Shaping a nanobody against a MerR family regulator

The target is a MerR family transcriptional regulator from Actinomycetes, or possibly one domain of it. The site considered here combines helical surface with neighboring loops, and the binder is a 123-residue nanobody.

Target sequence: MLIGELSTQTGASVRSLRHYEKNGLLVAERGANGYRHFPESAVETVARIQVLLGAGLSVATIRQVLPCTIDATPRIVPCAQLSATLRRELDRLELQAAYLDRARFLISTMLAA

Starting nanobody: QVQLVESGGGLVQAGGSLRLSCAASGRTLSDYLVAWFRQAPGKEREFVAAVLIQGGTLYADSVKGRFTISRDNAKNTVFLQMNSLKPEDTAVYYCAAPLLFGRFSDSEYYDYWGQGTQVTVSS

Structure prediction before any mutation:
Amino acid sequence: MLIGELSTQTGASVRSLRHYEKNGLLVAERGANGYRHFPESAVETVARIQVLLGAGLSVATIRQVLPCTIDATPRIVPCAQLSATLRRELDRLELQAAYLDRARFLISTMLAA
Amino acid sequence: QVQLVESGGGLVQAGGSLRLSCAASGRTLSDYLVAWFRQAPGKEREFVAAVLIQGGTLYADSVKGRFTISRDNAKNTVFLQMNSLKPEDTAVYYCAAPLLFGRFSDSEYYDYWGQGTQVTVSS
Repeated sequence: MLIGELSTQTGASVRSLRHYEKNGLLVAERGANGYRHFPESAVETVARIQVLLGAGLSVATIRQVLPCTIDATPRIVPCAQLSATLRRELDRLELQAAYLDRARFLISTMLAA
Repeated sequence: QVQLVESGGGLVQAGGSLRLSCAASGRTLSDYLVAWFRQAPGKEREFVAAVLIQGGTLYADSVKGRFTISRDNAKNTVFLQMNSLKPEDTAVYYCAAPLLFGRFSDSEYYDYWGQGTQVTVSS
């Protein structure tokens, strides 16, 4: 499929899809007409990228861990690099949540005065 | 955990329309790929439609142009608008979501399922 159809099927913008290709997350091949052609499996790949972006991972980090996700039946295939990366991100998110909870508490207290 | 509840099923004449709803509790559906599957008596569950996290949509060939999947994140609900219904659309319709990653047409990759809602299309 061409990049426009991939964009429609996934909801990702063409700019995002070009960014993913540039960073090695998607692989296109040149068809006989010279245009980029993406396999049908690219839709699933973009869907996986969308999940990982929602978890706060950068495109660079996603490139490193995406191969670990290929065979997961509803879960990520364990690999040491993926596990370490996810633990660091979870730790960062837990710190942010604590900060936000404290901020919410302080503001709520000010409003009750 | 996410809990899914379908509604909107019923009896309708061929050519009619129904709108199915899949309401979620426990977690926000905007973080999930959500799909509709259907199962007629004596048949395997078959994929109907999916809406992806960023709003992309996928449809089985048998429903393209007749069914529209959409999501309303404010209501934490996914809808399936079914138009131009045919007797062969008669089935129990299920909404489903994977824990992390789905394979769109393969029901084995979905972890959370609703109880189903019956759609009956009379000729």

Numbering runs sequentially along each chain, with no antibody numbering scheme. All structures and binding outcomes are computational estimates, and none has been measured. Each trial alters the parent sequence, meaning the best design so far, and is judged against it.

1. Is predicted binding lost with G55F in CDR2 and L99I in CDR3? The starting nanobody has no reliable docked position, so neither original residue has known contacts. Result: Yes, it declines. The variant also fails to settle on the target, leaving no contacts to explain the drop.

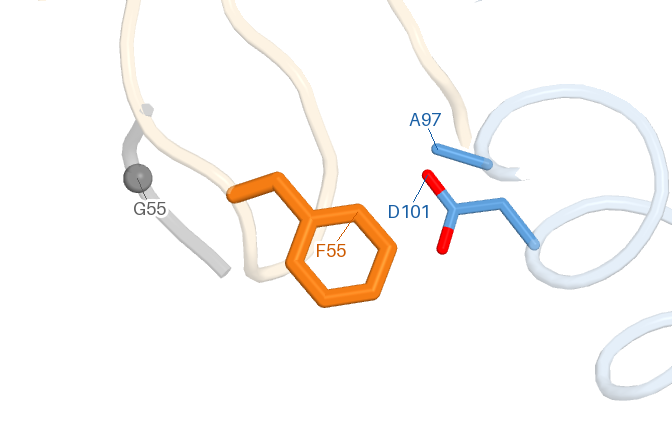
G55F in an overlay near target A97 and D101, with the old side chain gray, the new one orange and target residues blue. Here and below, any dashes link polar atoms that lie close in one sampled model; the text follows the consensus of the predictions, so the two can differ.

2. If a variant with L52H in CDR2 and F104M and D111K in CDR3 were built, would it be expected to outbind the parent sequence? Again, the original residues have no established partners. Result: Probably not; it would fall short. Its placement stays uncertain, so the cause is unclear.

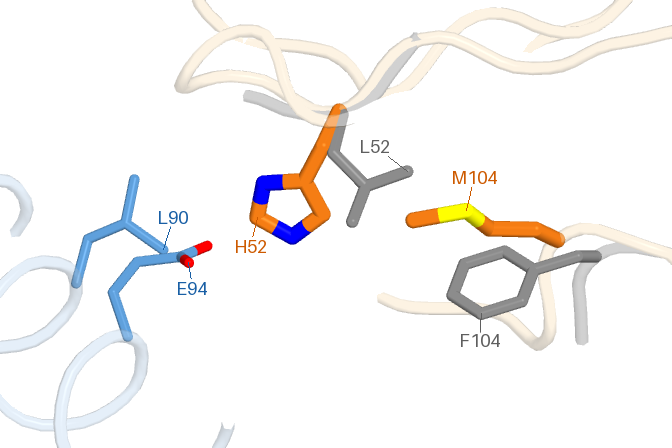
L52H and F104M in an overlay near target L90 and E94.

3. What is the expected affinity change for F104L with Y109G? Both remove aromatic rings from CDR3, where contacts are still undefined. Result: An increase, and this becomes the parent sequence. A credible complex appears, with binder L104 against target E44 and G109 making no lasting contact. Shedding bulk may let the loop fit the surface, though either substitution could be responsible.

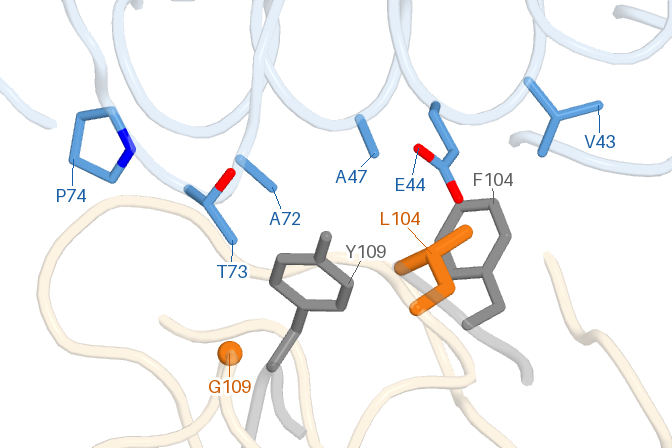
F104L and Y109G with target V43, E44, A47, A72, T73 and P74.

4. Is the T57Y variant predicted to bind more tightly than the parent sequence? In CDR2, T57 forms a backbone-to-backbone hydrogen bond with target Q9. Result: No; predicted binding is much weaker, and the model can no longer place the nanobody. Tyrosine has the same backbone groups, so its stiff ring may be disturbing their alignment.

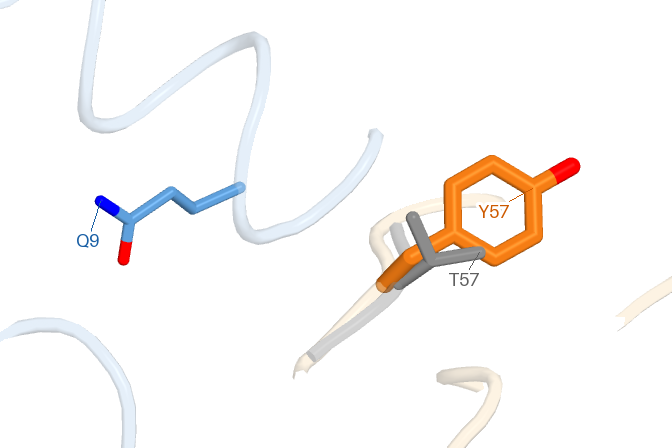
T57Y laid onto the parent's pose beside target Q9.

5. Does F101Y cost predicted binding? In CDR3, F101 rests against target R48, V51, L52 and T69. Result: Yes, a great deal, and no dependable complex remains. The only addition is a hydroxyl. It may crowd this partly hydrophobic patch, or be buried there without a hydrogen-bonding partner.

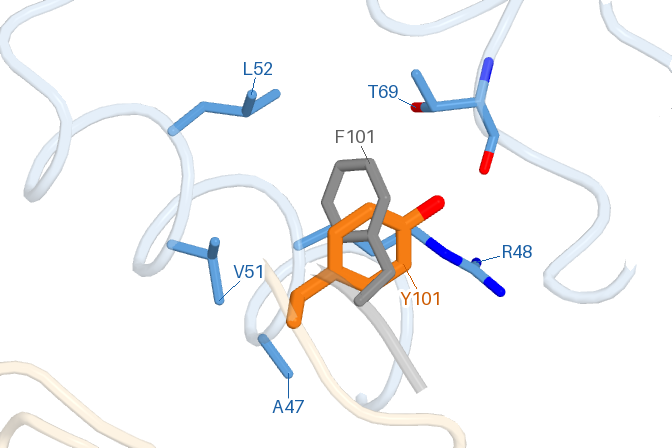
F101Y laid onto the parent's pose among target A47, R48, V51, L52 and T69.

6. Would G56E with T57I be expected to beat the parent sequence? Binder G56 and T57 hydrogen-bond, backbone to backbone, with target T10 and Q9 respectively. Result: Probably not; it would fall far short. The docking becomes unreliable. Glycine allows close approach and unusual backbone angles, which this pairing may need, but T57I could also contribute.

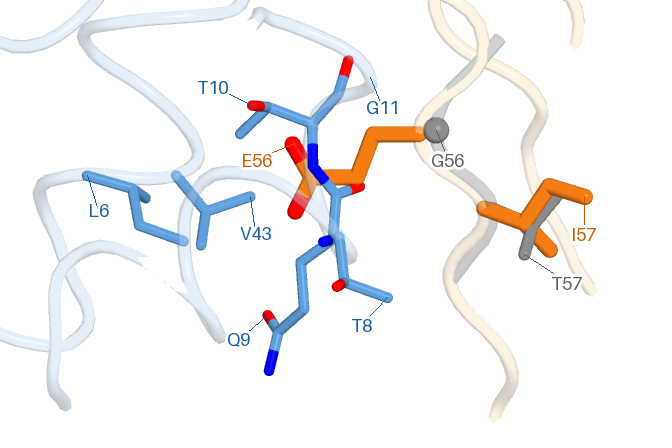
G56E and T57I laid onto the parent's pose near target T8, Q9, T10 and G11.

7. How is affinity expected to change with G56H and L58T? G56 bonds to the backbone of target T10, while L58 lies against target Q9 and V43. Result: A large decrease, with no trustworthy placement. Histidine may obstruct the backbone pairing, or the smaller, more polar threonine may cover V43 poorly.

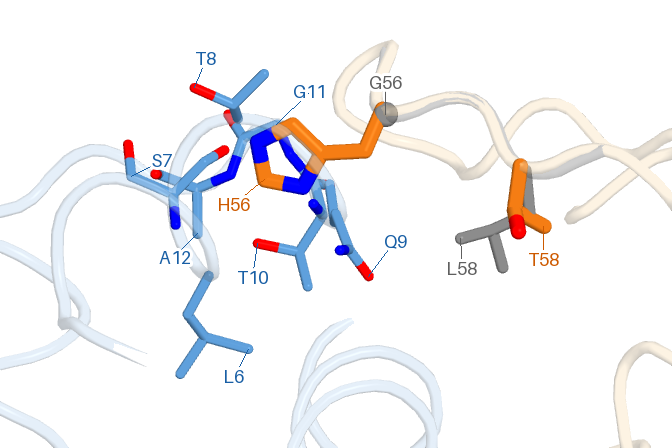
G56H and L58T laid onto the parent's pose along target residues L6 to A12.

8. Is binding predicted to be tighter with L33I, I53L and R103S? In CDR1, L33 grazes target A47. In CDR2, I53 sits on target Q50 and V51, and in CDR3, R103 lies near the like-charged target R48. Result: Yes, it is tighter in the model, and all three are carried forward. I33 brushes A47 and V51, and L53 keeps the same partners. S103 and the backbone of L104 both gain hydrogen bonds to target E44, while binder Q54 loses contact with target G11. Trading charge repulsion for hydrogen bonds is a plausible reason, although R103S is not tested alone.

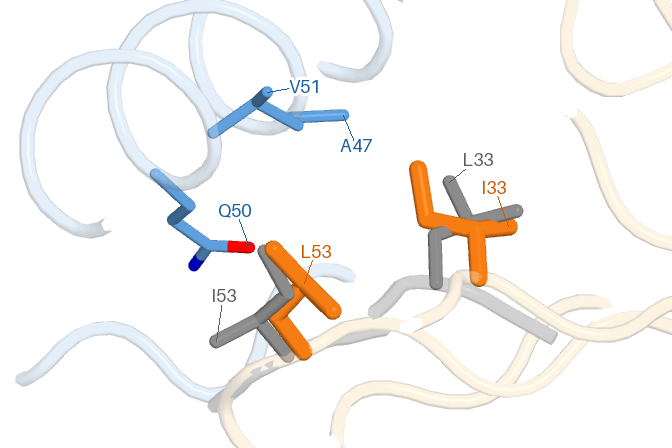
I53L and L33I with target A47, Q50 and V51.

9. Is predicted binding lost with L53M, L104Q and D111F? Binder L53 covers target Q50 and V51. L104 nestles against target V43, E44 and A47, with its backbone bonded to E44, and D111 has no regular partner. Result: Yes, it falls steeply, and the complex becomes uncertain. Polar glutamine may suit the valine and alanine less well than leucine does, but the other substitutions may share the blame.

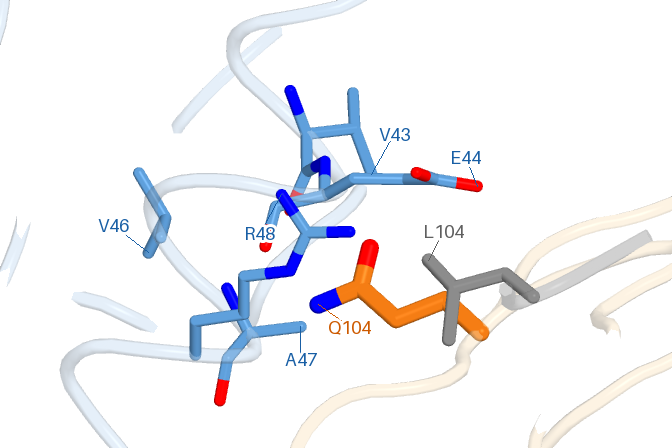
L104Q laid onto the parent's pose near target V43, E44, V46, A47 and R48.

10. Would a nanobody carrying I33P, L53A and F101Y be expected to outdo the parent sequence? I33 lightly touches target A47 and V51, L53 contacts target Q50 and V51, and F101 meets target R48, V51 and L52. Result: Probably not; it would be far behind, with no convincing binding position. F101Y was already damaging alone in the models. Proline may also strain the backbone, and alanine offers less surface for packing.

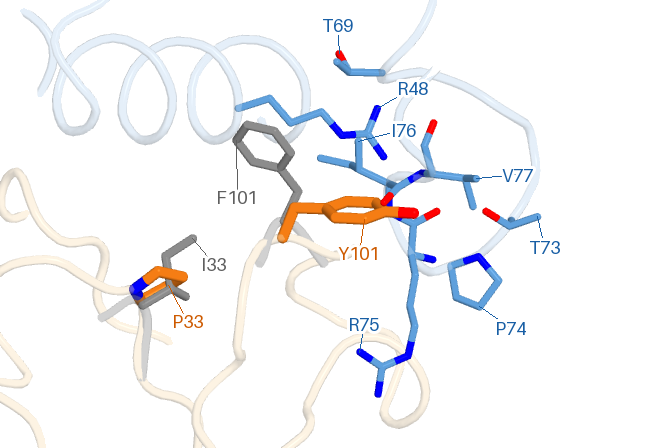
F101Y and I33P laid onto the parent's pose, with target R48, T69 and T73 to V77.

11. What affinity change is expected from L58V with F101Y? L58 leans on target Q9 and V43, and F101 on target R48, V51 and L52. Result: A large decrease, and the pose is again unresolved. The tyrosine could account for this by itself, so little can be concluded about valine at 58.

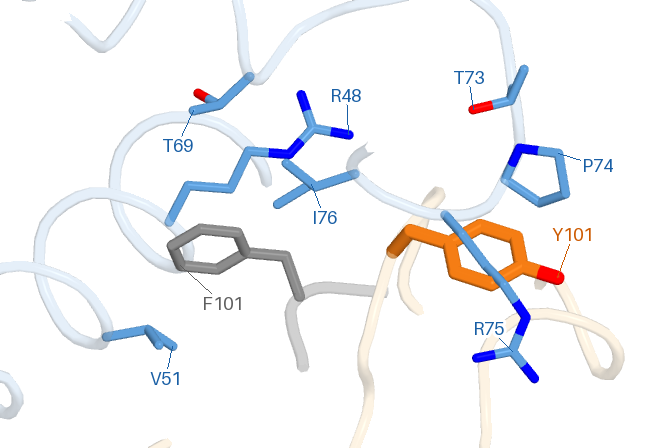
F101Y laid onto the parent's pose near target R48, V51, T69 and T73 to I76.

12. Do G102F, G109V and D111N tighten predicted binding? None of these CDR3 residues touches the target consistently in the parent sequence. Result: No; predicted binding is weaker. F102 packs against target R75 and I76 and bonds to target R48 through its backbone, while V109 and N111 stay unengaged. Binder Q54 regains target G11, and F101 picks up target A47. However, L58 loses target Q9, F101 loses target L52, and L104 loses target A47. The new ring may win its contacts by shifting the rest of the interface.

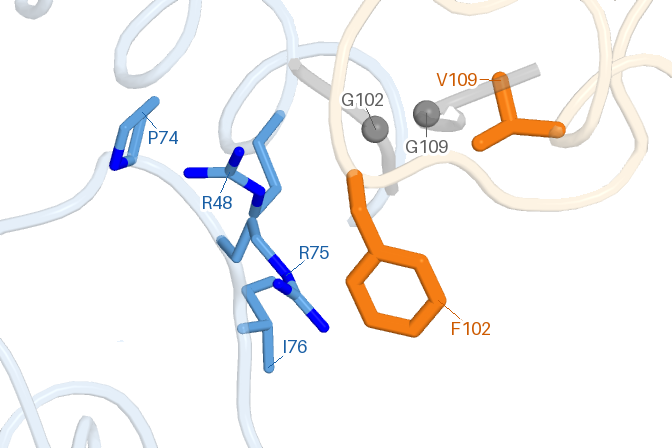
G102F and G109V with target R48, P74, R75 and I76.

13. Does predicted binding suffer with T57R and L58I? T57 pairs with the backbone of target Q9, and L58 contacts target Q9 and V43. Result: No, it improves, and both substitutions join the parent sequence. R57 and I58 keep those same interactions, so the contacts do not explain the gain. Position 57 can evidently hold a long, flexible side chain, suggesting that size alone was not tyrosine's problem.

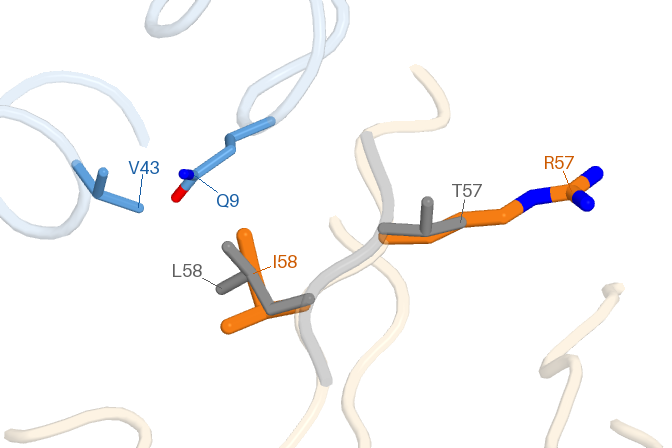
T57R and L58I with target Q9 and V43.

14. If built, would L52P with G56L be expected to surpass the parent sequence? Binder L52 lies against target T10 and A47, and G56 bonds to the backbone of T10. Result: Probably not; it would fall well short, and the model finds no settled complex. Proline could distort CDR2, and leucine could crowd the backbone pairing. Every replacement of G56 has fared badly, though always alongside another substitution.

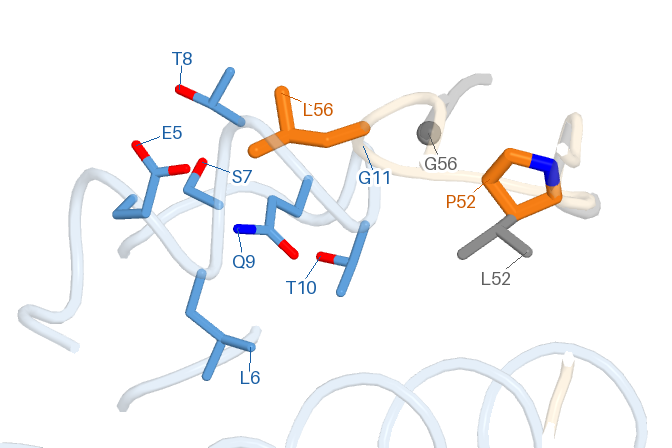
L52P and G56L laid onto the parent's pose along target residues E5 to G11.

15. What is the expected effect on affinity of L53Y with L100G? Binder L53 rests on target Q50 and V51, while L100 in CDR3 only skims target I76. Result: A large decrease, without a reliable pose. Tyrosine may be too bulky for its spot on the helix, or glycine may leave CDR3 too loose.

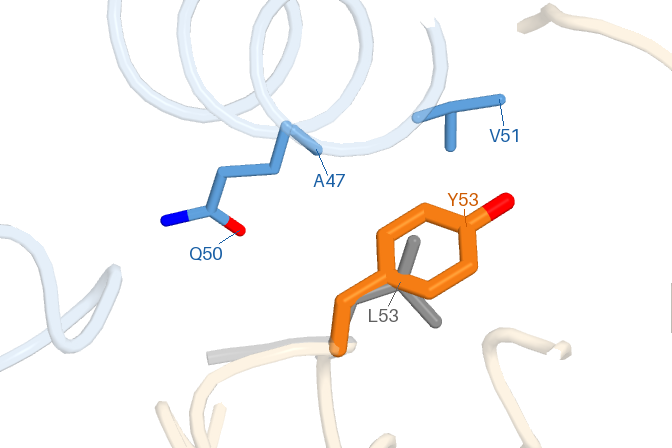
L53Y laid onto the parent's pose beside target A47, Q50 and V51.

16. Is the P98T variant predicted to bind more tightly than the parent sequence? P98, near the start of CDR3, makes no sustained target contact. Result: Yes, predicted binding is tighter, and T98 is kept. Threonine does not engage the target either, but its neighbors do. L99 now packs on target V51, while L100 meets target R75 and forms a backbone-to-backbone hydrogen bond with target I76. Binder S103 gives up contact with target P74. Removing proline's constraint probably lets the loop settle into a better fit.

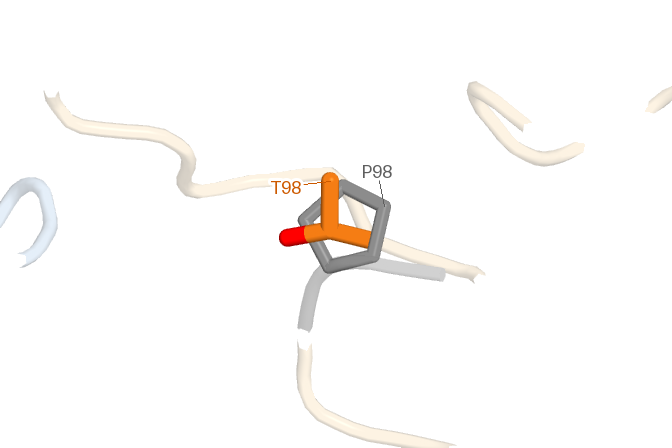
P98T, with no target residue close enough to be drawn.

17. Is predicted binding lost with R57T and G109E? R57 bonds to the backbone of target Q9, and G109 sits at the fringe of target P74 and R75. Result: Yes, it drops sharply, and the placement becomes doubtful. Threonine at 57 allowed a complex in earlier parents, which casts suspicion on G109E. Glutamate might look like a partner for R75, but the loop may need glycine's small size or flexibility. The two effects cannot be separated here.

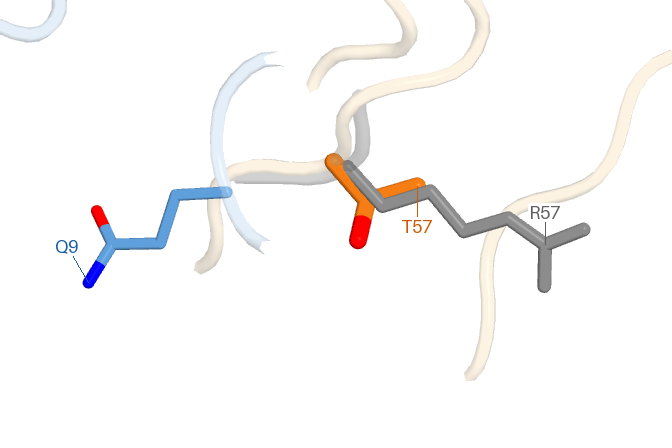
R57T laid onto the parent's pose beside target Q9.

The best design overall comes from trial 16 and carries L33I, I53L, T57R, L58I, P98T, R103S, F104L and Y109G. It is predicted to bind far better than the starting nanobody, with moderate confidence in the modelled interface.

Final sequence: QVQLVESGGGLVQAGGSLRLSCAASGRTLSDYIVAWFRQAPGKEREFVAAVLLQGGRIYADSVKGRFTISRDNAKNTVFLQMNSLKPEDTAVYYCAATLLFGSLSDSEGYDYWGQGTQVTVSS

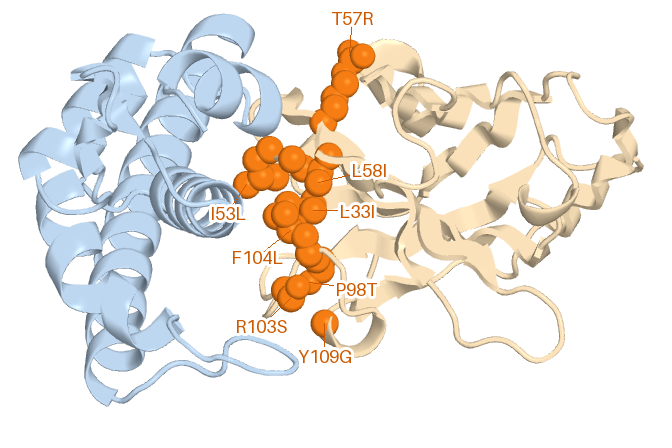
The final complex, with the target pale blue, the binder pale orange and side chains that differ from the start as orange spheres.

The predictions favor a binder that combines backbone hydrogen bonds with closely fitted hydrophobic side chains. In CDR2, G56 and R57 pair with the backbone of target T10 and Q9, and glycine looks the safest choice at 56. Around them, aliphatic residues do the packing: L52 on target T10 and A47, L53 on target Q50 and V51, and I58 on target Q9 and V43. Binder Q54 adds a hydrogen bond to target Q50.

In CDR3, the models favor phenylalanine at 101, against target E44, A47 and R48, and a small polar residue followed by leucine at 103 and 104, both bonding to E44. Leucines at 99 and 100 cover target V51, R75 and I76. Backbone bonds link L100 to target I76 and G102 to target R48 and P74, while E108 rests on P74 and D111 forms a salt bridge with target R75. Threonine at 98 and glycines at 102 and 109 may give the loop the freedom to make these contacts.

The clearest things to avoid, each supported by a single-substitution comparison, are tyrosine at 57 or 101 and proline at 98. More tentatively, the predictions discourage any side chain at 56, a positive charge at 103 beside target R48, and added bulk at 102 or 109.